Client: The target is L-rhamnose mutarotase from Bacteroidota.
Target sequence: MHLSVQRFCKTMELRNDPSLIEAYKKAHAKGAAWPEITQGMKDVGILDMEIYLLGRKLFMIMDTVADFDHEKAMAELATKPRQGEWEAHMSQFQDSSAEATADQKWQLMERIYKMDE
Starting antibody Fv, VH and VL, each numbered sequentially: VH: DVQLQESGPSLVKPSQTLSLTCSVTGDSVSLYIWSWIRKFPGNRLEYMGYVAPFDATYYNPSLKSRISITRDTSKNQYYLDLNSVTTEDTATYYCANDYFDYWGQGTLVTVSA VL: DIVLTQSPATLSVTPGNSVSLSCRASQSIENYLHWYQQKSHESPRLLIKYANRLHSGIPSRFSGSGSGTDFTLSINSVETEDFGMYFCQQSDSTPYTFGGGTKLEIK

Folding the sequences together gives this model.
């Protein structure tokens, strides 16, 4: 049904701290995200985003315009108003145990099954 | 760079409340996690707790309900209150950021009659 | 609470020699182990994060290794400025805990 959209699925872990996990949920509650962050995502071609939590694991579904170049769009997003400030704010809830550099903490997932293929 | 500095009394009487202030420059008290740690005589370090964004706090169970950590965004300060102190609370108290890569200089608090 | 046991309690070394400091956890903490140095009358200084990540500005003669329960801080060719206390700290679970420390002193 989405002939003109792309879908990206990503995963990340939060710090293993129940109080910080709850704070992360509050940060994403309705109306809590900074308006500049939502606008920046729309500006680079992100059409919709949902984030799900199980324990300390996050799963994100990101739907985009059909001609979305993921690498280019994420680089452009990083330059949007308040994006750097938001990422610094969110980083303290996120698990930093893996890699020390660059921190592409949202890991892109491989689709391994699609019913009608 | 981030800088932290503790301030408060160096002497507190038993049963009183120990109150300390951490003044922060270079980062916002409201946007990040800020901690208190203490070092007892004999070099034992104890993590006391933190205040975090979105009203999150953590207090070491060893301190039970004696501890409160709060913040004042307008002054860019956060605070430690430790109630009902005893001589066993004599220690050097440090404030620190979340990653413990920035520490205050520490303030020695002696609890004595 | 996760107990961190540091050994030896005191380590005497001649400058120029290399040393290793041990930290053992009472249960697996994966790589959530960090090392600090504290000299007399100074605040703790972060050396190593996540077992083996050298912190910015720390000399390369410091290194860390280990995972799970057994961790080591190594100082290659100790310098006179390296004498002081060394602490390990875990962030695997709250409450965060520190080891009892190792004192590095001149022989």
């Amino acid at each position: 049904m989405h002939l003109s959209v792309q879908r990206f699925c990503k995963t990340m872990e939060l710090r293993n701290d129940p109080s910080l996990i709850e704070a992360y949920k509050k940060a994403h509650a309705k109306g809590a995200a900074w308006p500049e962050i939502t606008q920046g995502m729309k500006d680079v071609g992100i059409l919709d985003m949902e984030i799900y939590l199980l324990g300390r694991k996050l799963f994100m579904i990101m739907d985009t315009v059909a001609d979305f170049d993921h690498e280019k769009a994420m680089a452009e997003l990083a330059t949007k108003p308040r994006q750097g400030e938001w990422e610094a704010h969110m980083s303290q809830f996120q698990d930093s145990s893996a890699e020390a550099t660059a921190d592409q903490k949202w890991q892109l997932m491989e689709r391994i099954y699609k019913m009608d293929e | 760079d981030v800088q932290l500095q503790e301030s408060g009394p160096s002497l507190v009487k038993p049963s009183q409340t120990l109150s300390l202030t951490c003044s922060v420059t270079g980062d916002s008290v409201s946007l990040y996690i800020w901690s208190w740690i203490r070092k007892f005589p004999g070099n034992r370090l104890e993590y006391m707790g933190y205040v975090a964004p979105f009203d999150a706090t953590y207090y070491n169970p060893s301190l039970k309900s004696r501890i409160s950590i709060t913040r004042d965004t307008s002054k860019n300060q956060y605070y430690l209150d430790l109630n009902s102190v005893t001589t066993e609370d004599t220690a050097t108290y440090y404030c620190a950021n979340d990653y413990f890569d920035y520490w205050g200089q520490g303030t020695l608090v002696t609890v004595s009659a | 609470d996760i107990v961190l046991t540091q050994s030896p309690a005191t380590l005497s070394v001649t400058p120029g020699n290399s040393v290793s400091l041990s930290c053992r956890a009472s249960q697996s903490i994966e790589n959530y182990l960090h090392w600090y140095q504290q000299k007399s009358h100074e605040s703790p200084r972060l050396l190593i994060k996540y077992a083996n990540r050298l912190h910015s500005g720390i000399p390369s003669r410091f290194s860390g290794s280990g995972s799970g329960t057994d961790f080591t801080l190594s100082i290659n060719s100790v310098e006179t400025e390296d004498f002081g206390m060394y602490f390990c700290q875990q962030s695997d679970s709250t409450p965060y805990t520190f080891g009892g420390g190792t004192k590095l002193e001149i022989k």

Consultant: Every structure and every verdict on binding here is computed, not measured.

Client: The first variant carries heavy-chain F54P, light-chain N31S and light-chain Y32R. What do the old residues touch?

Consultant: In CDR-H2, F54 packs against target A23, K26, A27, H89 and F93. In CDR-L1, N31 hydrogen-bonds to the backbone of S97, while Y32 hydrogen-bonds to D95 and S97. Together the mutations are predicted to be harmful, so the starting design remains the baseline. P54 keeps only a marginal touch on H89, and S31 has no lasting contact. R32 gains salt bridges with E13 and D95 but sits near R56, a like charge. The likeliest loss is the broad aromatic contact of F54, though the three effects can't be separated.

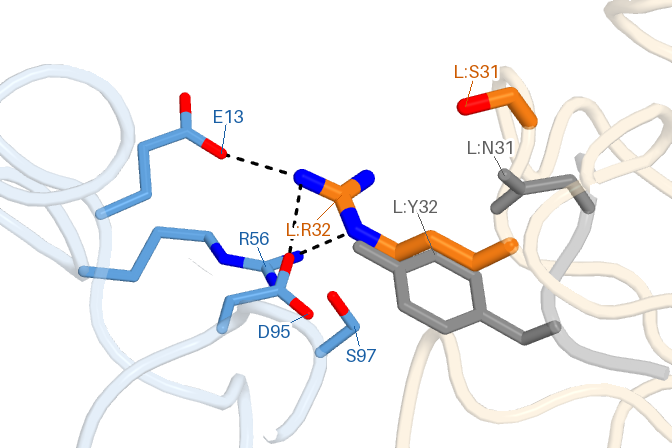
Light-chain Y32R and N31S near target E13, R56, D95 and S97, with old side chains gray, new ones orange and target residues blue. These views use one predicted model apiece and draw its polar contacts as dashes; some don't hold up in repeat predictions, and the text doesn't count them.

Client: Next, from the same baseline, heavy-chain I33V with light-chain R53T?

Consultant: I33, in CDR-H1, packs on L20 and Q92, and its backbone hydrogen-bonds to Q92. R53, in CDR-L2, hydrogen-bonds to the backbone of S96, S97 and A98 and rests against E99. This pair is predicted to diminish binding severely, and the baseline holds. The model settles on no trustworthy pose, so there are no new contacts to read. Threonine is shorter and uncharged, so it probably can't replace the arginine's reach.

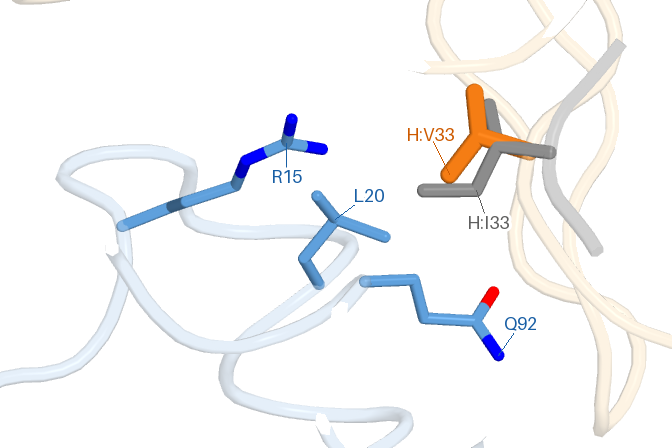
Heavy-chain I33V, with target R15, L20 and Q92.

Client: What if I33V comes with light-chain D92Y instead?

Consultant: The I33 contacts are those just described; D92, in CDR-L3, only grazes N16. Again the variant is predicted to be strongly harmful, leaving the baseline unchanged. Without a reliable pose, the contacts don't explain why, or which mutation matters more.

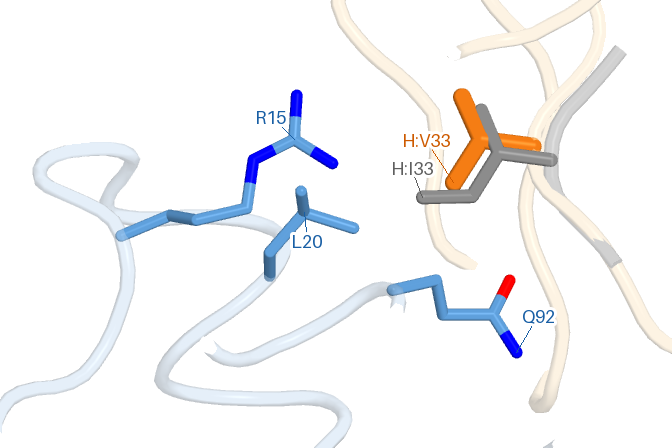
Heavy-chain I33V in the variant that also carries light-chain D92Y, with target R15, L20 and Q92.

Client: And three heavy-chain mutations at once: Y32N, I33M and Y99V?

Consultant: Y32 packs on Q92 beside I33 in CDR-H1, and Y99 in CDR-H3 lightly meets S91 and Q92. Predicted binding falls sharply, and the baseline stays. Here too the pose is unreliable. One plausible factor is that N32 is smaller and more polar than tyrosine, offering less surface to Q92, but the three mutations aren't isolated.

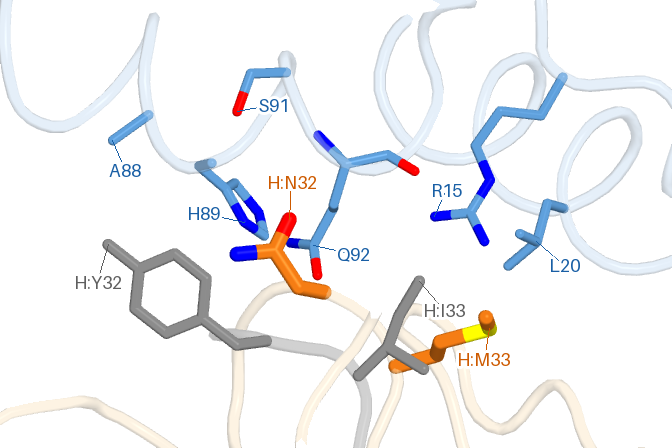
Heavy-chain I33M and Y32N laid onto the earlier design's pose, with target R15, L20, A88, H89, S91 and Q92.

Client: Now heavy-chain Y58H and Y99R, plus light-chain T94P. The old residues seem to do little.

Consultant: Indeed: Y58 in CDR-H2 has no steady contact, Y99 only skims S91 and Q92, and T94 in CDR-L3 only skims D17. The combination is predicted to boost binding, and it becomes the new baseline. P94 now packs on D17, and light-chain Y96 gains a hydrogen bond to D17. H58 and R99 show no steady contact. The firmer contact around D17 may contribute, but no single mutation earns the credit.

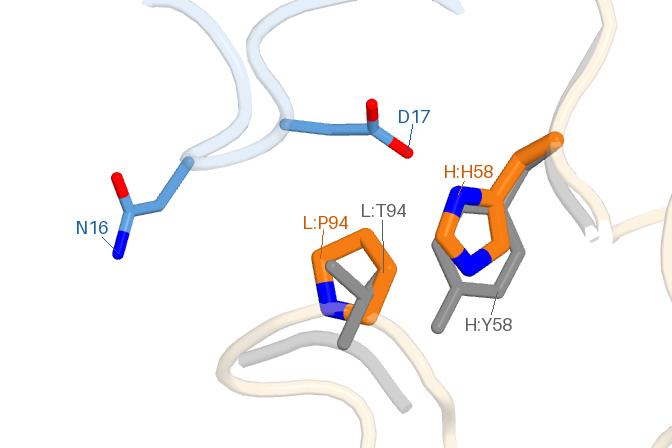
Light-chain T94P and heavy-chain Y58H, with target N16 and D17.

Client: On that new baseline, how do heavy-chain A52F and light-chain P94Q fare?

Consultant: A52, in CDR-H2, lies lightly against L20, and P94 packs on D17. The pair is predicted to be harmful, so neither mutation is kept. That happens despite new contacts: F52 packs on L20, A23, H89 and F93, and Q94 hydrogen-bonds to D17. Meanwhile its neighbor P53 loses H89 and F93. The bulky F52 possibly displaces P53, making the added contacts a poor trade.

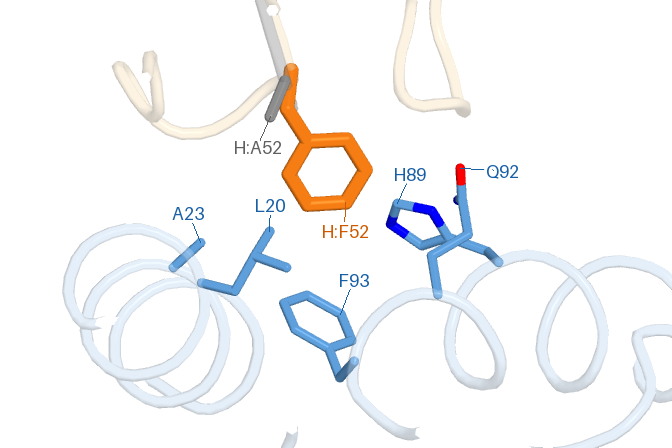
Heavy-chain A52F, with target L20, A23, H89, Q92 and F93.

Client: Would heavy-chain Y32I with light-chain P94V be gentler?

Consultant: In this baseline Y32 packs on both A88 and Q92, and P94 on D17. The variant is still predicted to diminish binding, and the baseline stands. I32 keeps Q92 but not A88, and V94 hardly meets D17. Several light-chain contacts with S96 and S97 also disappear. Isoleucine's shorter side chain probably covers less of the helix surface.

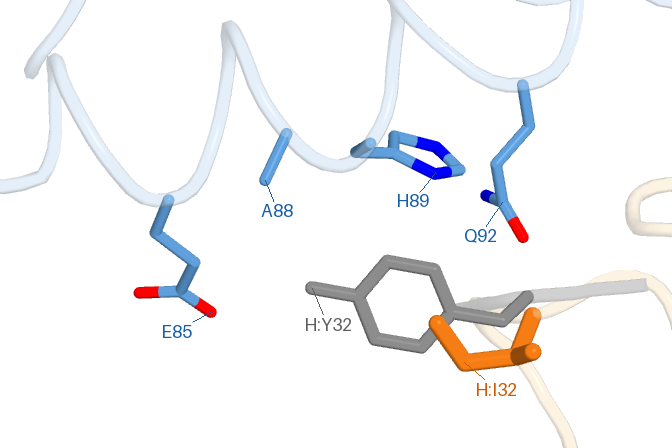
Heavy-chain Y32I, with target E85, A88, H89 and Q92.

Client: Then heavy-chain Y50A and light-chain P94G?

Consultant: Y50, in CDR-H2, hydrogen-bonds to D17 and packs on D17 and L20; P94 also packs on D17. Removing both side chains is predicted to be deeply harmful, and the baseline is retained. No dependable pose emerges. Alanine can't supply tyrosine's hydroxyl or ring, a likely part of the loss.

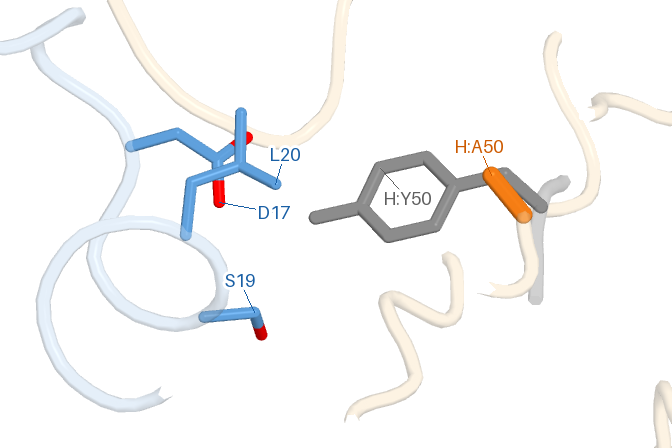
Heavy-chain Y50A, with target D17, S19 and L20.

Client: Suppose position 50 keeps a ring: heavy-chain Y50H, along with A52Q and P53L?

Consultant: Y50 has the contacts just given, A52 lightly touches L20, and P53 packs on H89 and F93. This CDR-H2 trio is also predicted to be very harmful, so the baseline doesn't move. The pose can't be trusted, and the mutations can't be untangled. Histidine's smaller ring may not stand in for tyrosine's.

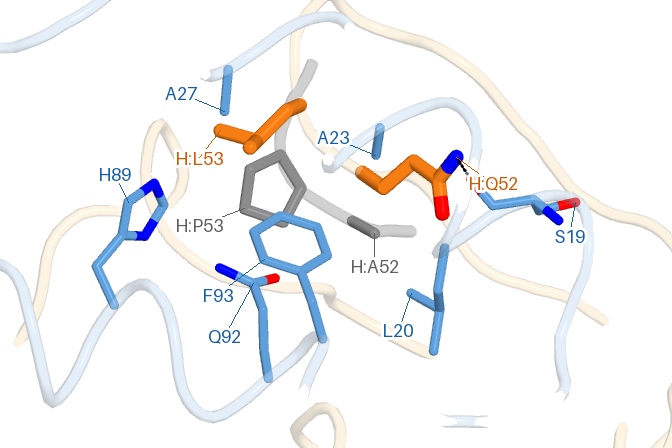
Heavy-chain P53L and A52Q, with target S19, L20, A23, A27, H89, Q92 and F93.

Client: Does heavy-chain I33V do any better here, with light-chain P94V?

Consultant: I33 packs on L20 and Q92 and makes its backbone hydrogen bond to Q92; P94 packs on D17. The variant is predicted to be harmful, though less drastically than the earlier I33V pairs, and the baseline remains. V33 keeps Q92 but loses L20, and V94 still packs on D17. Light-chain Y32 and Y50 lose contacts with S96 and S97. Valine is smaller than isoleucine and adds no polar group to compensate, which may explain part of the drop.

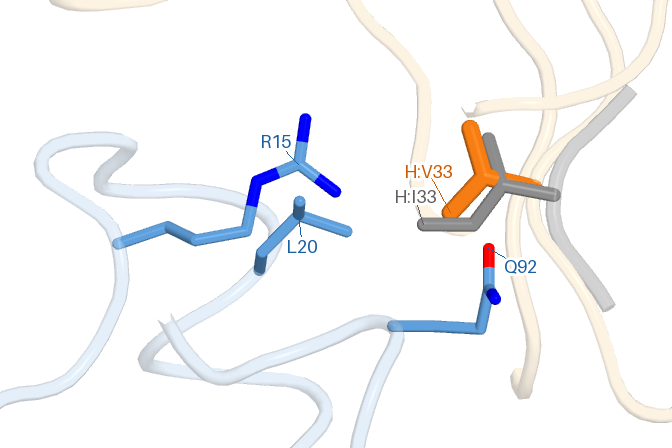
Heavy-chain I33V in the variant that also carries light-chain P94V, with target R15, L20 and Q92.

Client: Two more in the heavy chain: Y32M and A56I?

Consultant: Y32 packs on A88 and Q92, while A56 in CDR-H2 lightly touches S19 and A23. Together they are predicted to be helpful and form the new baseline. M32 retains both of tyrosine's contacts, and I56 packs on S19, E22, A23 and K26. The backbone hydrogen bond from T57 to S19 is lost. I56's larger hydrophobic surface is a reasonable explanation, but M32 may also contribute.

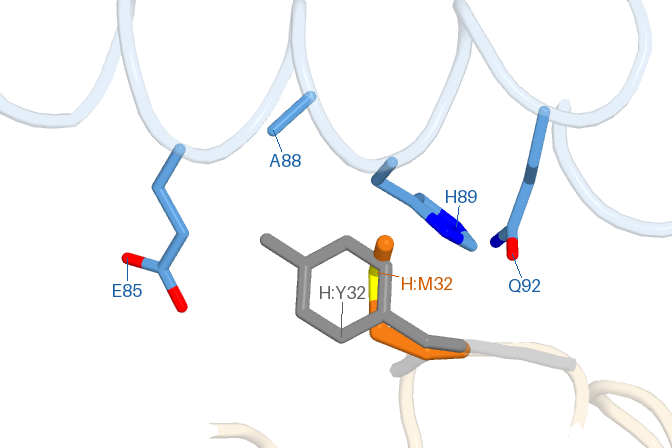
Heavy-chain Y32M, with target E85, A88, H89 and Q92.

Client: From there, heavy-chain L31F with light-chain R53E and P94H?

Consultant: L31, in CDR-H1, packs on W34, E85 and H89, with backbone hydrogen bonds to H89 and Q92. R53 hydrogen-bonds to the backbone of S96 and packs on E99; P94 packs on D17. The mutations are predicted to diminish binding, so the baseline is unchanged. F31 keeps most of leucine's contacts but loses E85. H94 hydrogen-bonds to D17, while Y96 no longer does. E53 loses its steady contacts, plausibly because its negative charge is unwelcome near E99.

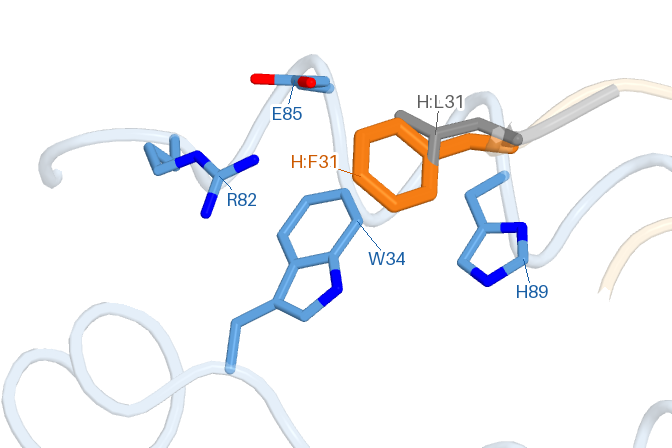
Heavy-chain L31F, with target W34, R82, E85 and H89.

Client: Heavy-chain Y50V and light-chain Y32N?

Consultant: Y50 hydrogen-bonds to D17 and packs on L20. Light-chain Y32 hydrogen-bonds to D95 and packs on S97. The prediction is strongly harmful, and the baseline stays put. V50 has no steady contact, and N32 only brushes S97. Both replacements are smaller and lack tyrosine's aromatic ring, so both may weaken the interface.

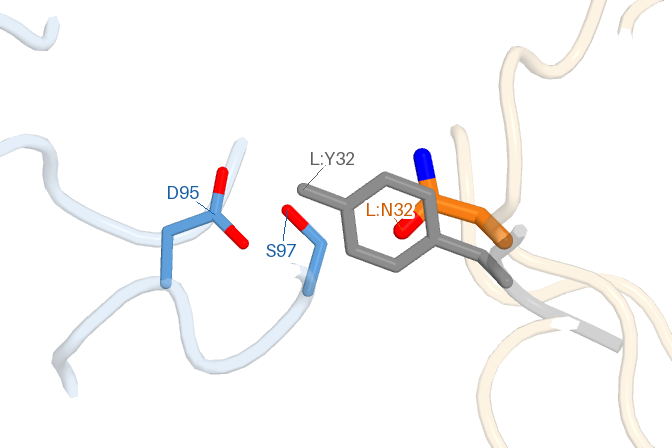
Light-chain Y32N, with target D95 and S97.

Client: Position 33 again: heavy-chain I33T, now with light-chain D92E?

Consultant: I33 still packs on L20 and Q92, with its backbone hydrogen bond to Q92, and D92 just reaches N16. This variant is predicted to boost binding and becomes the new baseline. T33 loses the packing but keeps the backbone bond and adds a side-chain hydrogen bond to Q92. E92 hydrogen-bonds to N16 through both backbone and side chain. The new polar contacts probably outweigh the lost packing, with credit shared between the mutations.

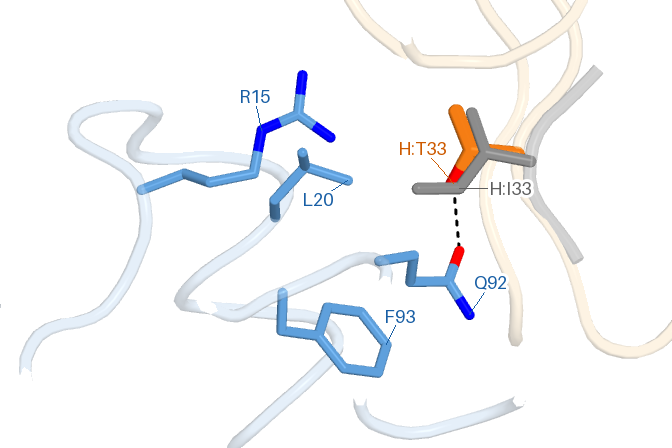
Heavy-chain I33T, with target R15, L20, Q92 and F93.

Client: Finally, heavy-chain M32R with light-chain Y32D and P94V?

Consultant: M32 packs on Q92; light-chain Y32 hydrogen-bonds to R56, D95 and S97; P94 packs on D17. The combination is predicted to be severely harmful, and the baseline survives. R32 packs on A88 instead of Q92, while V94 still reaches D17. D32 loses tyrosine's contacts and sits near D95, where like charges probably repel.

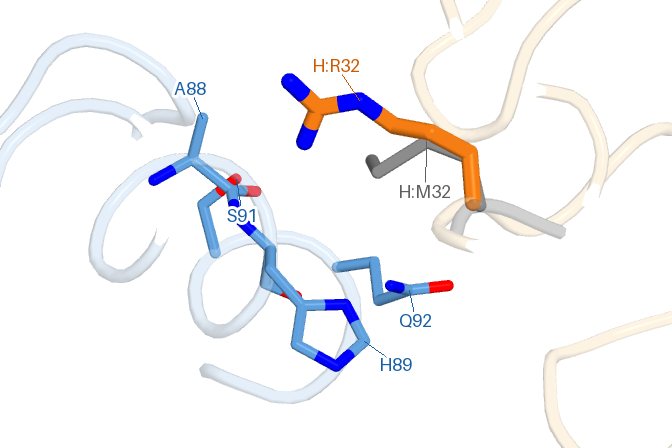
Heavy-chain M32R, with target A88, H89, S91 and Q92.

Client: So which design ends up best?

Consultant: The one combining T94P, Y58H and Y99R with Y32M and A56I, then I33T and D92E. Its predicted binding is far better than the starting design's, with a confident modelled interface.
Final design: VH: DVQLQESGPSLVKPSQTLSLTCSVTGDSVSLMTWSWIRKFPGNRLEYMGYVAPFDITHYNPSLKSRISITRDTSKNQYYLDLNSVTTEDTATYYCANDRFDYWGQGTLVTVSA VL: DIVLTQSPATLSVTPGNSVSLSCRASQSIENYLHWYQQKSHESPRLLIKYANRLHSGIPSRFSGSGSGTDFTLSINSVETEDFGMYFCQQSESPPYTFGGGTKLEIK

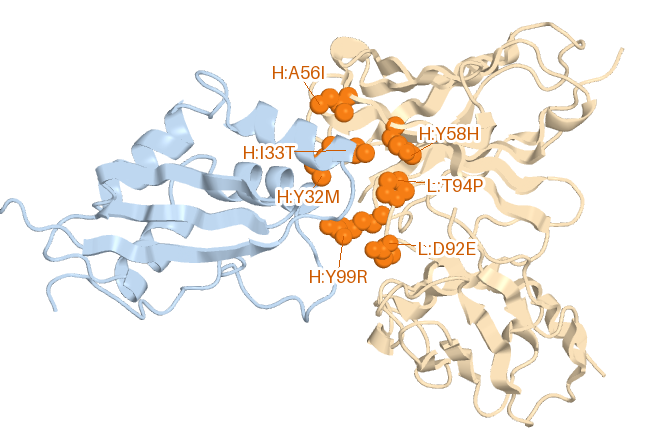
The whole final complex, with target pale blue, binder pale orange and side chains that differ from the start as orange spheres.

Client: What does this target want from a binder?

Consultant: The predictions favor a tyrosine at heavy-chain 50, bonded to D17 and packed on the nearby helix; alanine, histidine and valine all appear in strongly harmful variants. Around A23 and K26, they favor hydrophobic side chains at heavy-chain 54 and 56. Against Q92, they favor a flexible, uncharged methionine at heavy-chain 32 and a small side chain that can hydrogen-bond, threonine, at 33. Valine at 33 fares poorly in all three of its pairings.

On the light chain, the predictions favor tyrosine at 32 for the D95 and S97 loop, arginine at 53 for the S96 to E99 stretch, and glutamate at 92 for N16. Proline at 94 suits D17, though its replacements are never tested alone. What to avoid is extra bulk at heavy-chain 52, negative charge near D95 or E99, and trading away tyrosine 50. Because mutations arrive in groups, these remain leanings, not proofs.